# Fitting a minibinder to the strands of LptC

The binder covered a stretch of β-sheet on LptC, the periplasmic protein of the lipopolysaccharide export ABC transporter, from Flavobacteriia. This surface offered a strand edge for backbone hydrogen bonding and a hydrophobic face bordered by polar residues.

Target sequence, possibly a single domain: MNTVSNQPSSEVENLLLKHTDSGYLKATIRGPLMLDYSNDSYPFTEFPDGIKVEVYETNGDTTKKTTITADYAVIFSESDLVDLKGNVKIVGTDGSTFFGDQLYWDQKSRWIFTDQPFRTDLTNKSETSGDILDSNEKLTKALVRNSSDLYYIKPEDE

Starting binder, 63 residues: MEEEVLKLVKPFLSLLPDLTDGSEIEAEFTVRLGGKKYRVVLEIRYNEDDPSEIVFVEFEELD

In silico complex, binder last:
């Protein structure tokens, strides 16, 4: 904290992180650049060059994954809130997709939400767009609103 | 150096779903520590109530 440019405490390059449980890959995180501001009065971590998160089903089947990408991300350490910005894309395990300019990801509740314009293409349904989304992170239980209507996605087709 | 590296991993843990005590986290990255640049390979065992334990860490000094 010794320049007007708000210098980070650390710069991490070419991050690859893997979460494994009982021998099965559960998740990966990739980022070309991470800036650590953990010593800020309100601590955060910034991914100015983008982030890619892959979340796998427990059986290790790489075809059963949720992929989340964005051009920019911030993780607020005290609240565990993630702010994803720029070409935000989620591809769910069933092929359902989200595209938007911004998305909040609440790590404590494991929910995603936004009040910015977005589109979704949900498996076996028409493409939907809106300006309010409130959903679980796998896009299997979601509330979608456009200017005058609410849509919901039932969490179970079984 | 190990304590500093462990602090760098902590924010990433909030992005991981289903993280429970005893989960294994492997991380590879490049970082500047103490004025020198290192390639780091790190494996930790996650513990929600205590600092995560480093299983191993390797530092390869660059430049």
């Amino acid at each position: 904290m010794n320049t007007v440019s708000n210098q980070p405490s650390s710069e991490v390059e070419n991050l690859l992180l893997k979460h494994t449980d009982s021998g099965y890959l559960k998740a990966t995180i990739r980022g070309p650049l991470m800036l650590d501001y953990s010593n800020d009065s309100y601590p955060f971590t910034e991914f100015p060059d983008g982030i890619k998160v892959e979340v796998y089903e427990t059986n290790g089947d790489t075809t059963k994954k949720t992929t989340i990408t964005a051009d920019y991300a911030v993780i607020f350490s005290e609240s565990d809130l993630v702010d994803l910005k720029g070409n935000v894309k989620i591809v769910g395990t069933d092929g359902s997709t989200f595209f938007g300019d911004q998305l909040y990801w609440d790590q404590k509740s494991r929910w995603i939400f936004t009040d910015q314009p977005f589109r979704t293409d949900l498996t076996n349904k028409s493409e939907t767009s809106g300006d309010i989304l409130d959903s679980n992170e796998k896009l299997t239980k979601a509330l979608v609103r456009n200017s005058s209507d609410l849509y919901y996605i039932k969490p179970e087709d079984e | 150096m190990e304590e500093e590296v462990l602090k760098l991993v902590k924010p990433f843990l909030s992005l991981l779903p289903d993280l429970t005590d005893g989960s294994e986290i492997e991380a590879e990255f490049t970082v500047r520590l103490g004025g020198k640049k290192y390639r780091v390979v790190l494996e930790i065992r996650y513990n929600e109530d205590d600092p995560s334990e480093i299983v191993f860490v390797e530092f390869e000094e660059l430049d």

All structures and binding changes described here were predicted computationally, and none was confirmed by measurement.

The binder's first strand paired with the target through the backbones of Glu24, Glu26, Glu28 and Thr30. Its first helix laid Leu8, Pro11, Phe12 and Leu15 against the sheet, and the following loop added contacts from Leu16 through Leu19. Each mutant was made from the best design so far, called the reference, and compared with it. Target residues are labelled as such, and all others belong to the binder.

## 1. D18L/E24N/I25W

Against the reference, D18L/E24N/I25W was predicted to bind more weakly. Leu18 could not keep the salt bridge from Asp18 to target Lys26, a plausible cost. Asn24 preserved the backbone bond to target Thr20, while Trp25 spread from target Leu17 onto target Lys18 and His19. Neighbouring contacts were lost, including that of Ala27 with target Leu17.

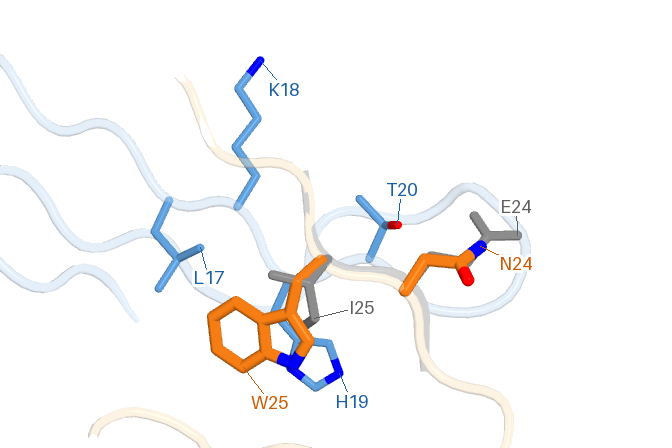
I25W and E24N beside target Leu17 to Thr20, with old side chains in gray, new ones in orange and target residues in blue. In every panel, a dashed line is a polar contact in that particular model; some don't hold up in repeat predictions, and the text doesn't count them.

## 2. I25W/A27W

According to the structural model, I25W/A27W greatly decreased binding. Both original residues had touched target Leu17; Trp27 still did, but Trp25 lay on target His19. In the loop, Leu16 lost target Ile29 and Leu19 lost target His19. Two indole rings on one face of the strand may have crowded the loop.

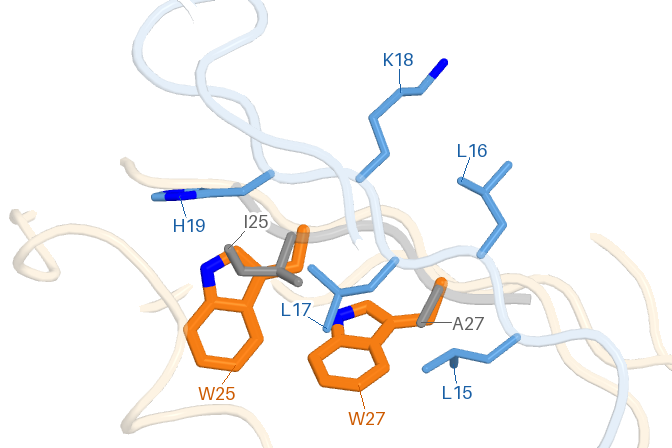
I25W and A27W along target Leu15 to His19.

## 3. L15Y/E24P/I25V

Carrying L15Y/E24P/I25V, the modelled complex appeared less stable than the reference. Tyr15 left target Ile29 and reached target Val82 and Gln107, while Val25 stayed on target Leu17. Pro24, which has no amide hydrogen, exchanged the pairing with target Thr20 for a bond to target His19. Either the altered packing or the interrupted pairing could have been responsible.

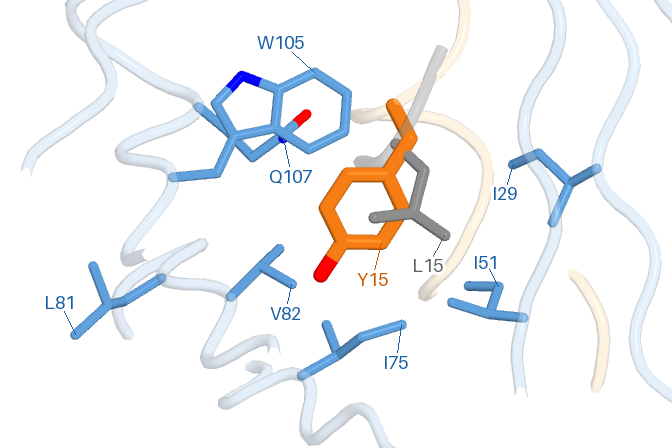
L15Y among target Ile29, Ile75, Val82, Trp105 and Gln107.

## 4. S14P/S23D/K37F

S14P/S23D/K37F was about equivalent to the reference in predicted binding and was not retained. Pro14 kept contact with target Asp80 and added target Gln107 and Arg110. Asp23 kept the hydrogen bond to target His19 and formed a salt bridge with target Lys26, but approached the like charge of target Asp21. Phe37 gave up the salt bridge to target Glu13. Gains and losses may have cancelled.

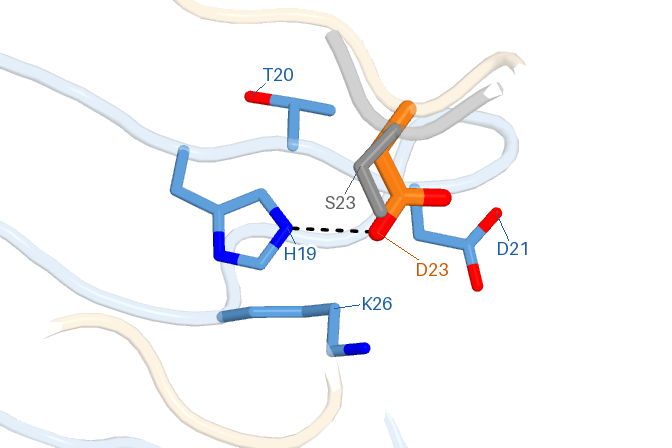
S23D near target His19, Asp21 and Lys26.

## 5. E4Y/I25Y

In the model, E4Y/I25Y left binding essentially unaffected, so the reference stood. Neither residue at position 4 made lasting contact. Tyr25 rested on target His19 instead of target Leu17, and Gly22 gained a backbone bond to target Ser22, perhaps offsetting packing lost by Leu8, Phe12 and Pro17. An aromatic ring at position 25 was thus tolerable in this setting.

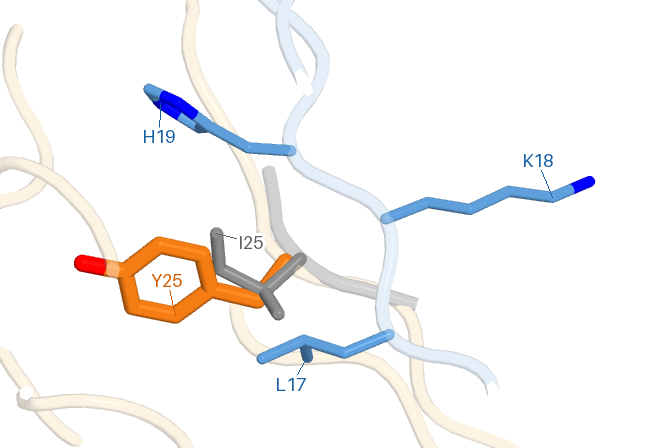
I25Y beside target Leu17, Lys18 and His19.

## 6. E4K/D18L/I25M

With E4K/D18L/I25M, the predicted complex was less stable than the reference. Lys4 stayed out of the interface, and Met25 retained target Leu17, although binder Leu16 lost target Leu17 and Ile29. Leu18 again forfeited the salt bridge to target Lys26. This suggested a role for Asp18, but both D18L mutants also changed position 25.

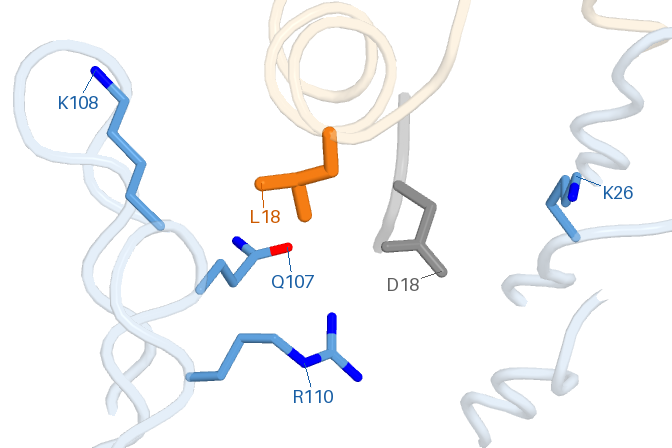
D18L with target Lys26, Gln107 and Arg110.

## 7. L8N/P17F

Relative to the reference, computed binding for L8N/P17F was much weaker. Asn8 hydrogen-bonded to target Ser10 but no longer reached target Asp36. Phe17 lay on target His19, abandoning the site proline had occupied on target Ala27 and Val55, and the binder shifted. Proline restricts backbone rotation, so its removal may have changed the loop's shape as well as its packing.

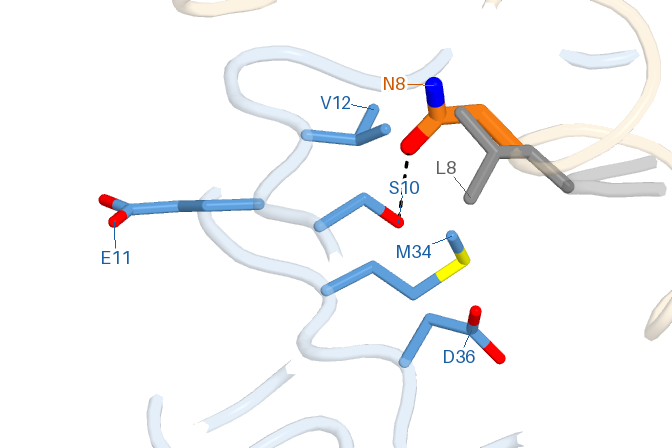
L8N near target Ser10, Val12 and Asp36.

## 8. S14Y/P17V/I25W

The structural model indicated that S14Y/P17V/I25W decreased binding. Tyr14 only grazed target Asp80, where serine had packed, and Val17 kept none of proline's contacts. Trp25 added target His19 while Leu19 lost it, as in the second mutant. A less well seated loop was a likely contributor.

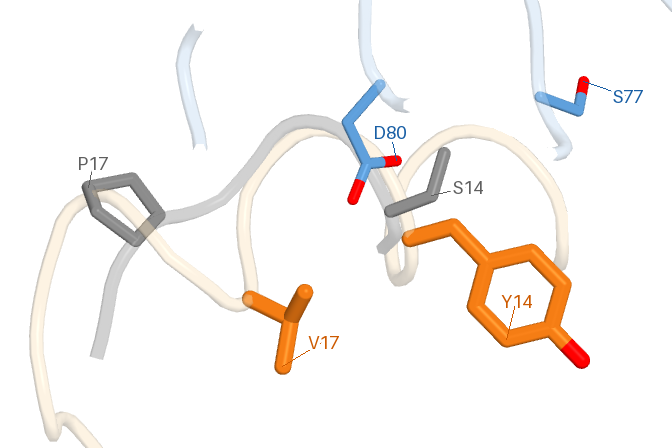
P17V and S14Y with target Ser77 and Asp80, the old binder superimposed on the new pose.

## 9. S14P/F29V

Carrying S14P/F29V, the modelled complex appeared more stable, and this mutant became the reference. Val29 covered target Val12 and Leu15, as phenylalanine had, whereas Pro14 lost contact with target Asp80. Binder Phe12 moved off target Leu17 and Phe47 toward target Val12, and Arg39 bonded to the backbone of target Asn14. Valine's preference for β-strands may have helped, but neither mutation was tested alone.

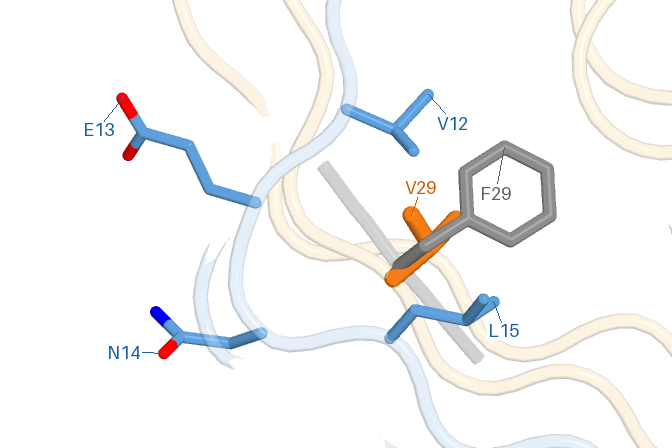
F29V against target Val12 to Leu15.

## 10. P11A/F12T

Compared with the new reference, P11A/F12T gave weaker predicted binding. Ala11 touched target Thr45 in place of target Asp36. Phe12 had spanned target Val12, Met34, Asp36 and Thr45, but Thr12 reached only the methionine, and the binder changed position. Threonine's hydroxyl may have been ill suited to this largely nonpolar site.

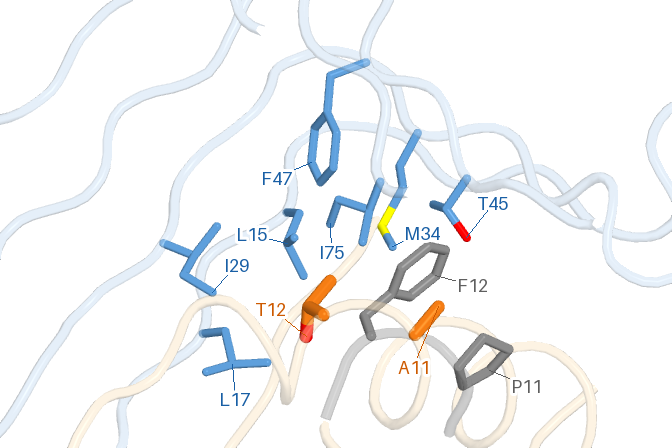
F12T and P11A with target Met34, Thr45 and Phe47.

## 11. F12H/P17L/V31K

According to the model, F12H/P17L/V31K sharply decreased binding. No reliable arrangement of the complex emerged, so new contacts could not be assigned. The mutations made position 12 more polar and removed the proline resting on target Ala27, either of which might have mattered. Val31 had made no persistent target contact in the reference.

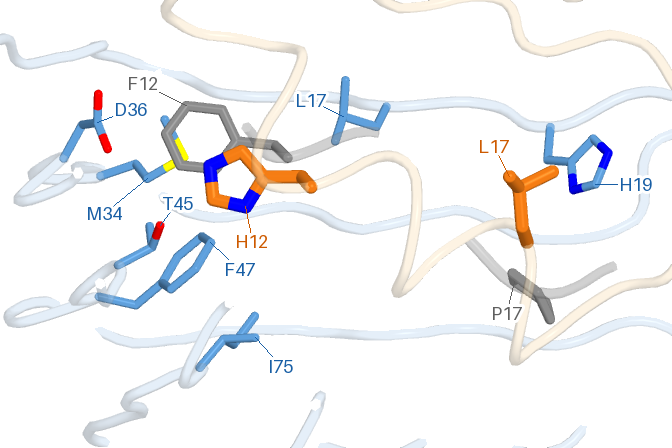
F12H and P17L with target Leu17, His19, Met34 and Phe47.

## 12. L15I/S23R

With L15I/S23R, the computed complex appeared far less stable than the reference. Binder Leu15 had touched target Ile29, Phe47 and Ile75, and isoleucine kept only the first. Arg23 traded serine's hydrogen bond to target His19 for backbone pairing with target Thr20. The binder moved, and Pro17 and Leu19 lost contacts. Side-chain shape may have mattered at position 15, although arginine could also have caused the decline.

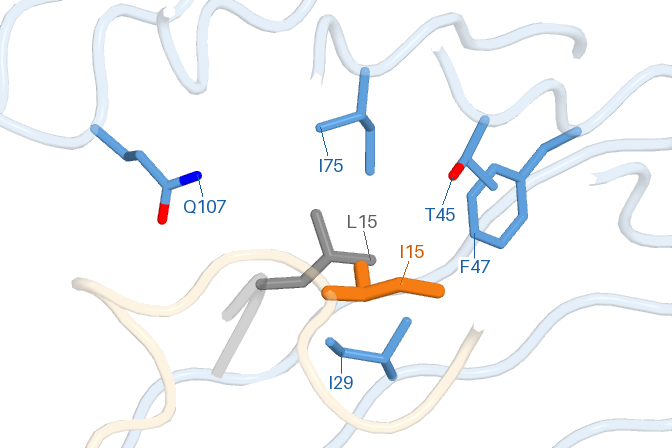
L15I beside target Ile29, Phe47 and Ile75.

## 13. S23D/T30N/V57A

S23D/T30N/V57A was much weaker than the reference in predicted binding. Asp23 again lay near both target Lys26 and Asp21, and Asn30 preserved the backbone bond to target Glu13. Position 57 remained outside the interface. These contacts did not explain so large a loss; replacing two β-branched strand residues may have weakened the binder's own sheet.

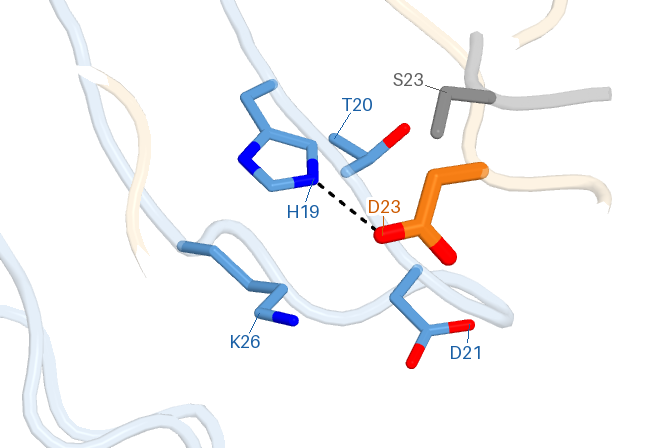
S23D with target His19, Thr20, Asp21 and Lys26.

## 14. V29R/K37Y

In the model, V29R/K37Y greatly reduced binding, and the binder could not be placed with confidence. Lys37 had no lasting target contact in the reference, whereas Val29 had rested on target Val12 and Leu15. A long, charged arginine at that hydrophobic site was therefore the likelier cause.

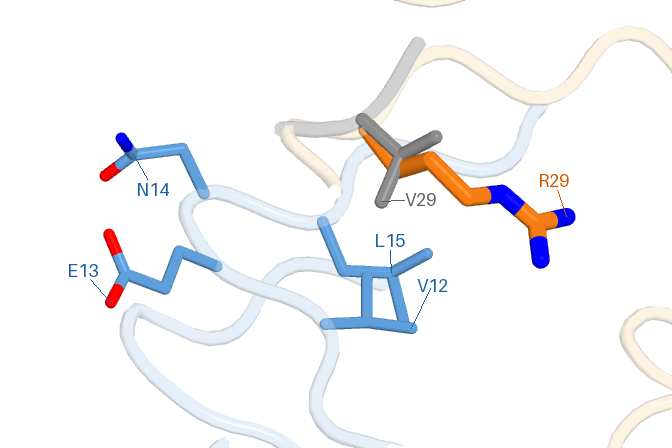
V29R with target Val12 to Leu15.

## 15. L15Y/P17D/L19V

Carrying L15Y/P17D/L19V, the complex was predicted to be far less stable than the reference. Its geometry was too uncertain to yield contacts. Previously, binder Leu15 had sat on the hydrophobic face, Pro17 on target Ala27 and Leu19 on target His19. Adding a hydroxyl and a charge to this segment probably disrupted its fit.

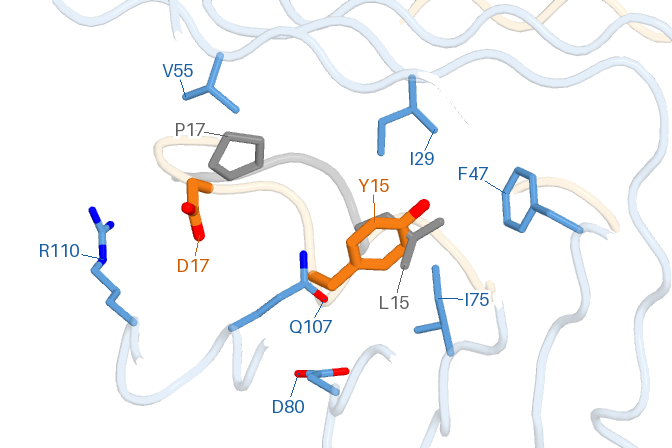
L15Y and P17D near target Ile29, Phe47, Val55 and Ile75, the mutant superimposed on the reference pose.

## 16. E24Y/E28Y

Against the reference, E24Y/E28Y had much weaker computed binding. The backbone bonds to target Thr20 and Leu16 survived, and the rings added packing on target Thr20 and Lys18. However, the binder shifted, rearranging the helix contacts and separating binder Leu16 from target Leu17. The local contacts offered no clear reason for the size of the loss.

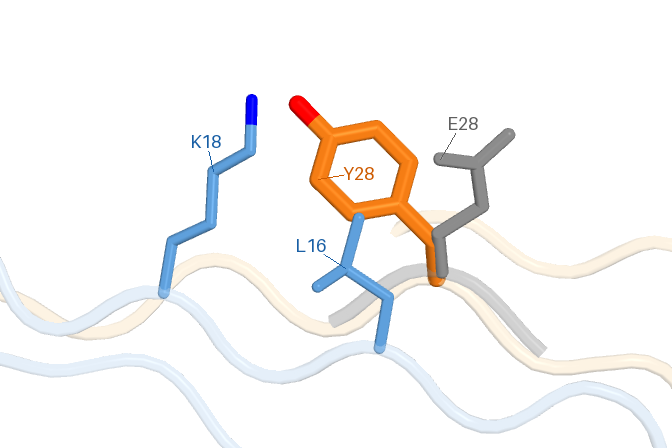
E28Y beside target Leu16 and Lys18.

## 17. P11Y/L15S/E28Y

According to the structural model, P11Y/L15S/E28Y strongly decreased binding. Tyr11 added target Ser38 and Tyr28 added target Lys18, but Ser15 merely brushed target Thr45 and Gln107, losing all of leucine's hydrophobic contacts. Binder Leu16, Pro17 and Val29 also lost packing. Serine was a plausible cause, although E28Y had featured in the preceding decline too.

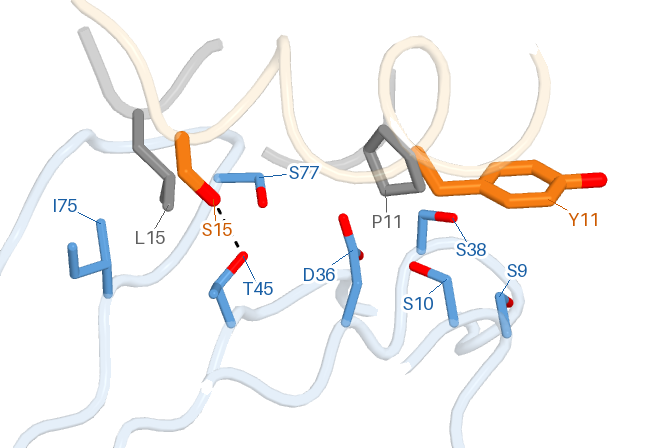
L15S and P11Y with target Asp36, Ser38, Thr45 and Ile75, the old binder superimposed on the new pose.

## 18. L16S/E24F

With L16S/E24F, the modelled complex appeared much less stable than the reference. Binder Leu16 had bridged target Leu17, His19 and Ile29, whereas serine kept only the histidine, and adjacent Pro17 lost its hold on target His19 and Ala27. Phe24 retained the backbone bond to target Thr20 and packed against it. Lost hydrophobic burial in the loop probably contributed, though the aromatic at position 24 could not be excluded.

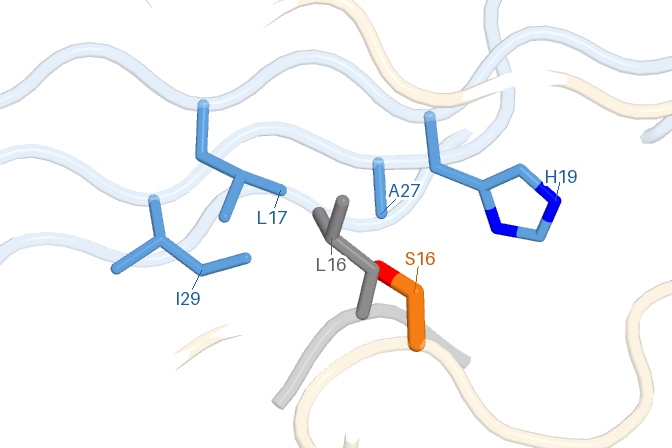
L16S among target Leu17, His19, Ala27 and Ile29.

## 19. L8R/F12V/K37Y

Compared with the reference, L8R/F12V/K37Y was predicted to bind more strongly, and it was carried forward. Where Leu8 had only grazed target Ser10 and Val12, Arg8 packed against both and hydrogen-bonded to the backbone of target Glu11. Binder Val12 kept target Met34 and exchanged phenylalanine's other partners for target Leu15, Leu17, Ile29 and Phe47. Leu13 and Pro14 gained contacts, while Tyr37 scarcely reached target Glu13. The smaller valine may have let the helix settle closer, but its effect was not isolated.

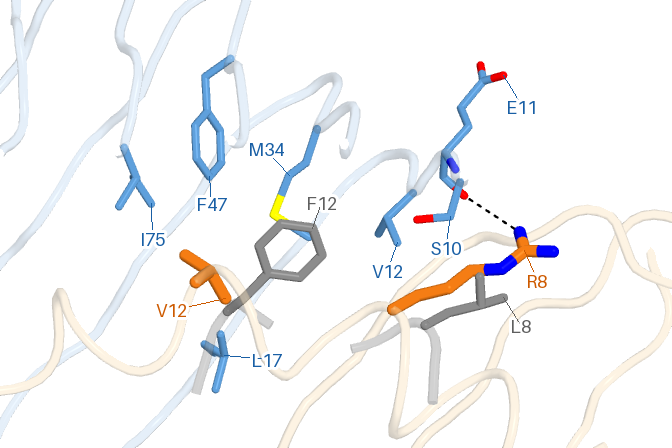
F12V and L8R with target Ser10, Glu11, Val12, Leu17, Met34 and Phe47.

## What the predictions favored

The best design combined L8R/F12V/S14P/F29V/K37Y. Its predicted binding was far better than that of the starting design, and its interface was modelled with confidence.

Final sequence: MEEEVLKRVKPVLPLLPDLTDGSEIEAEVTVRLGGKYYRVVLEIRYNEDDPSEIVFVEFEELD

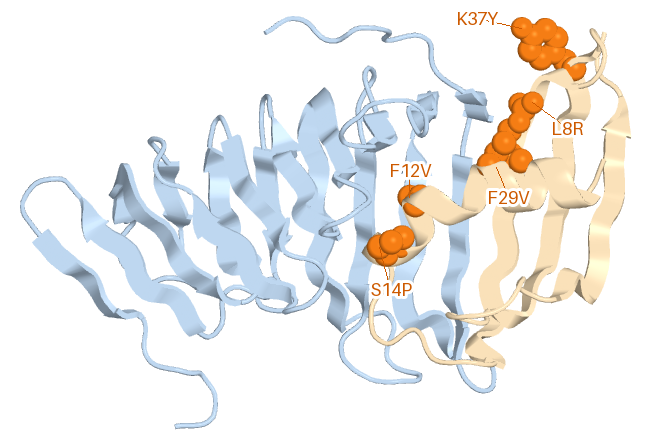
The final complex, with the target in pale blue, the binder in pale orange and side chains that differ from the start as orange spheres.

The predictions favored a binder that paired with the target's strand edge through the backbones of positions 24, 26, 28 and 30, and covered its hydrophobic face with aliphatic side chains. Valine served at binder positions 12 and 29, leucine at 15 and 16, and isoleucine at 25. Both improvements included a change from phenylalanine to valine, each alongside other mutations.

At the margins, the preferred design kept Pro17 on target Ala27, Asp18 paired with target Lys26 and Leu19 on target His19. Arg8 supplied both packing and a hydrogen bond, and Pro14 lay against target Asp80, whereas positions 4 and 37 made little or no contact.

The predictions disfavored mutants with polar residues at binder positions 12, 15, 16 or 29, tryptophan at 25, or any tested replacement of binder Leu15, Pro17 or Asp18. Proline at 24 and aromatic rings at 24 or 28 also accompanied losses. Because the mutations came in groups, these patterns were inferences, but together they favored compact hydrophobic packing, an undisturbed loop and continuous strand pairing over added bulk.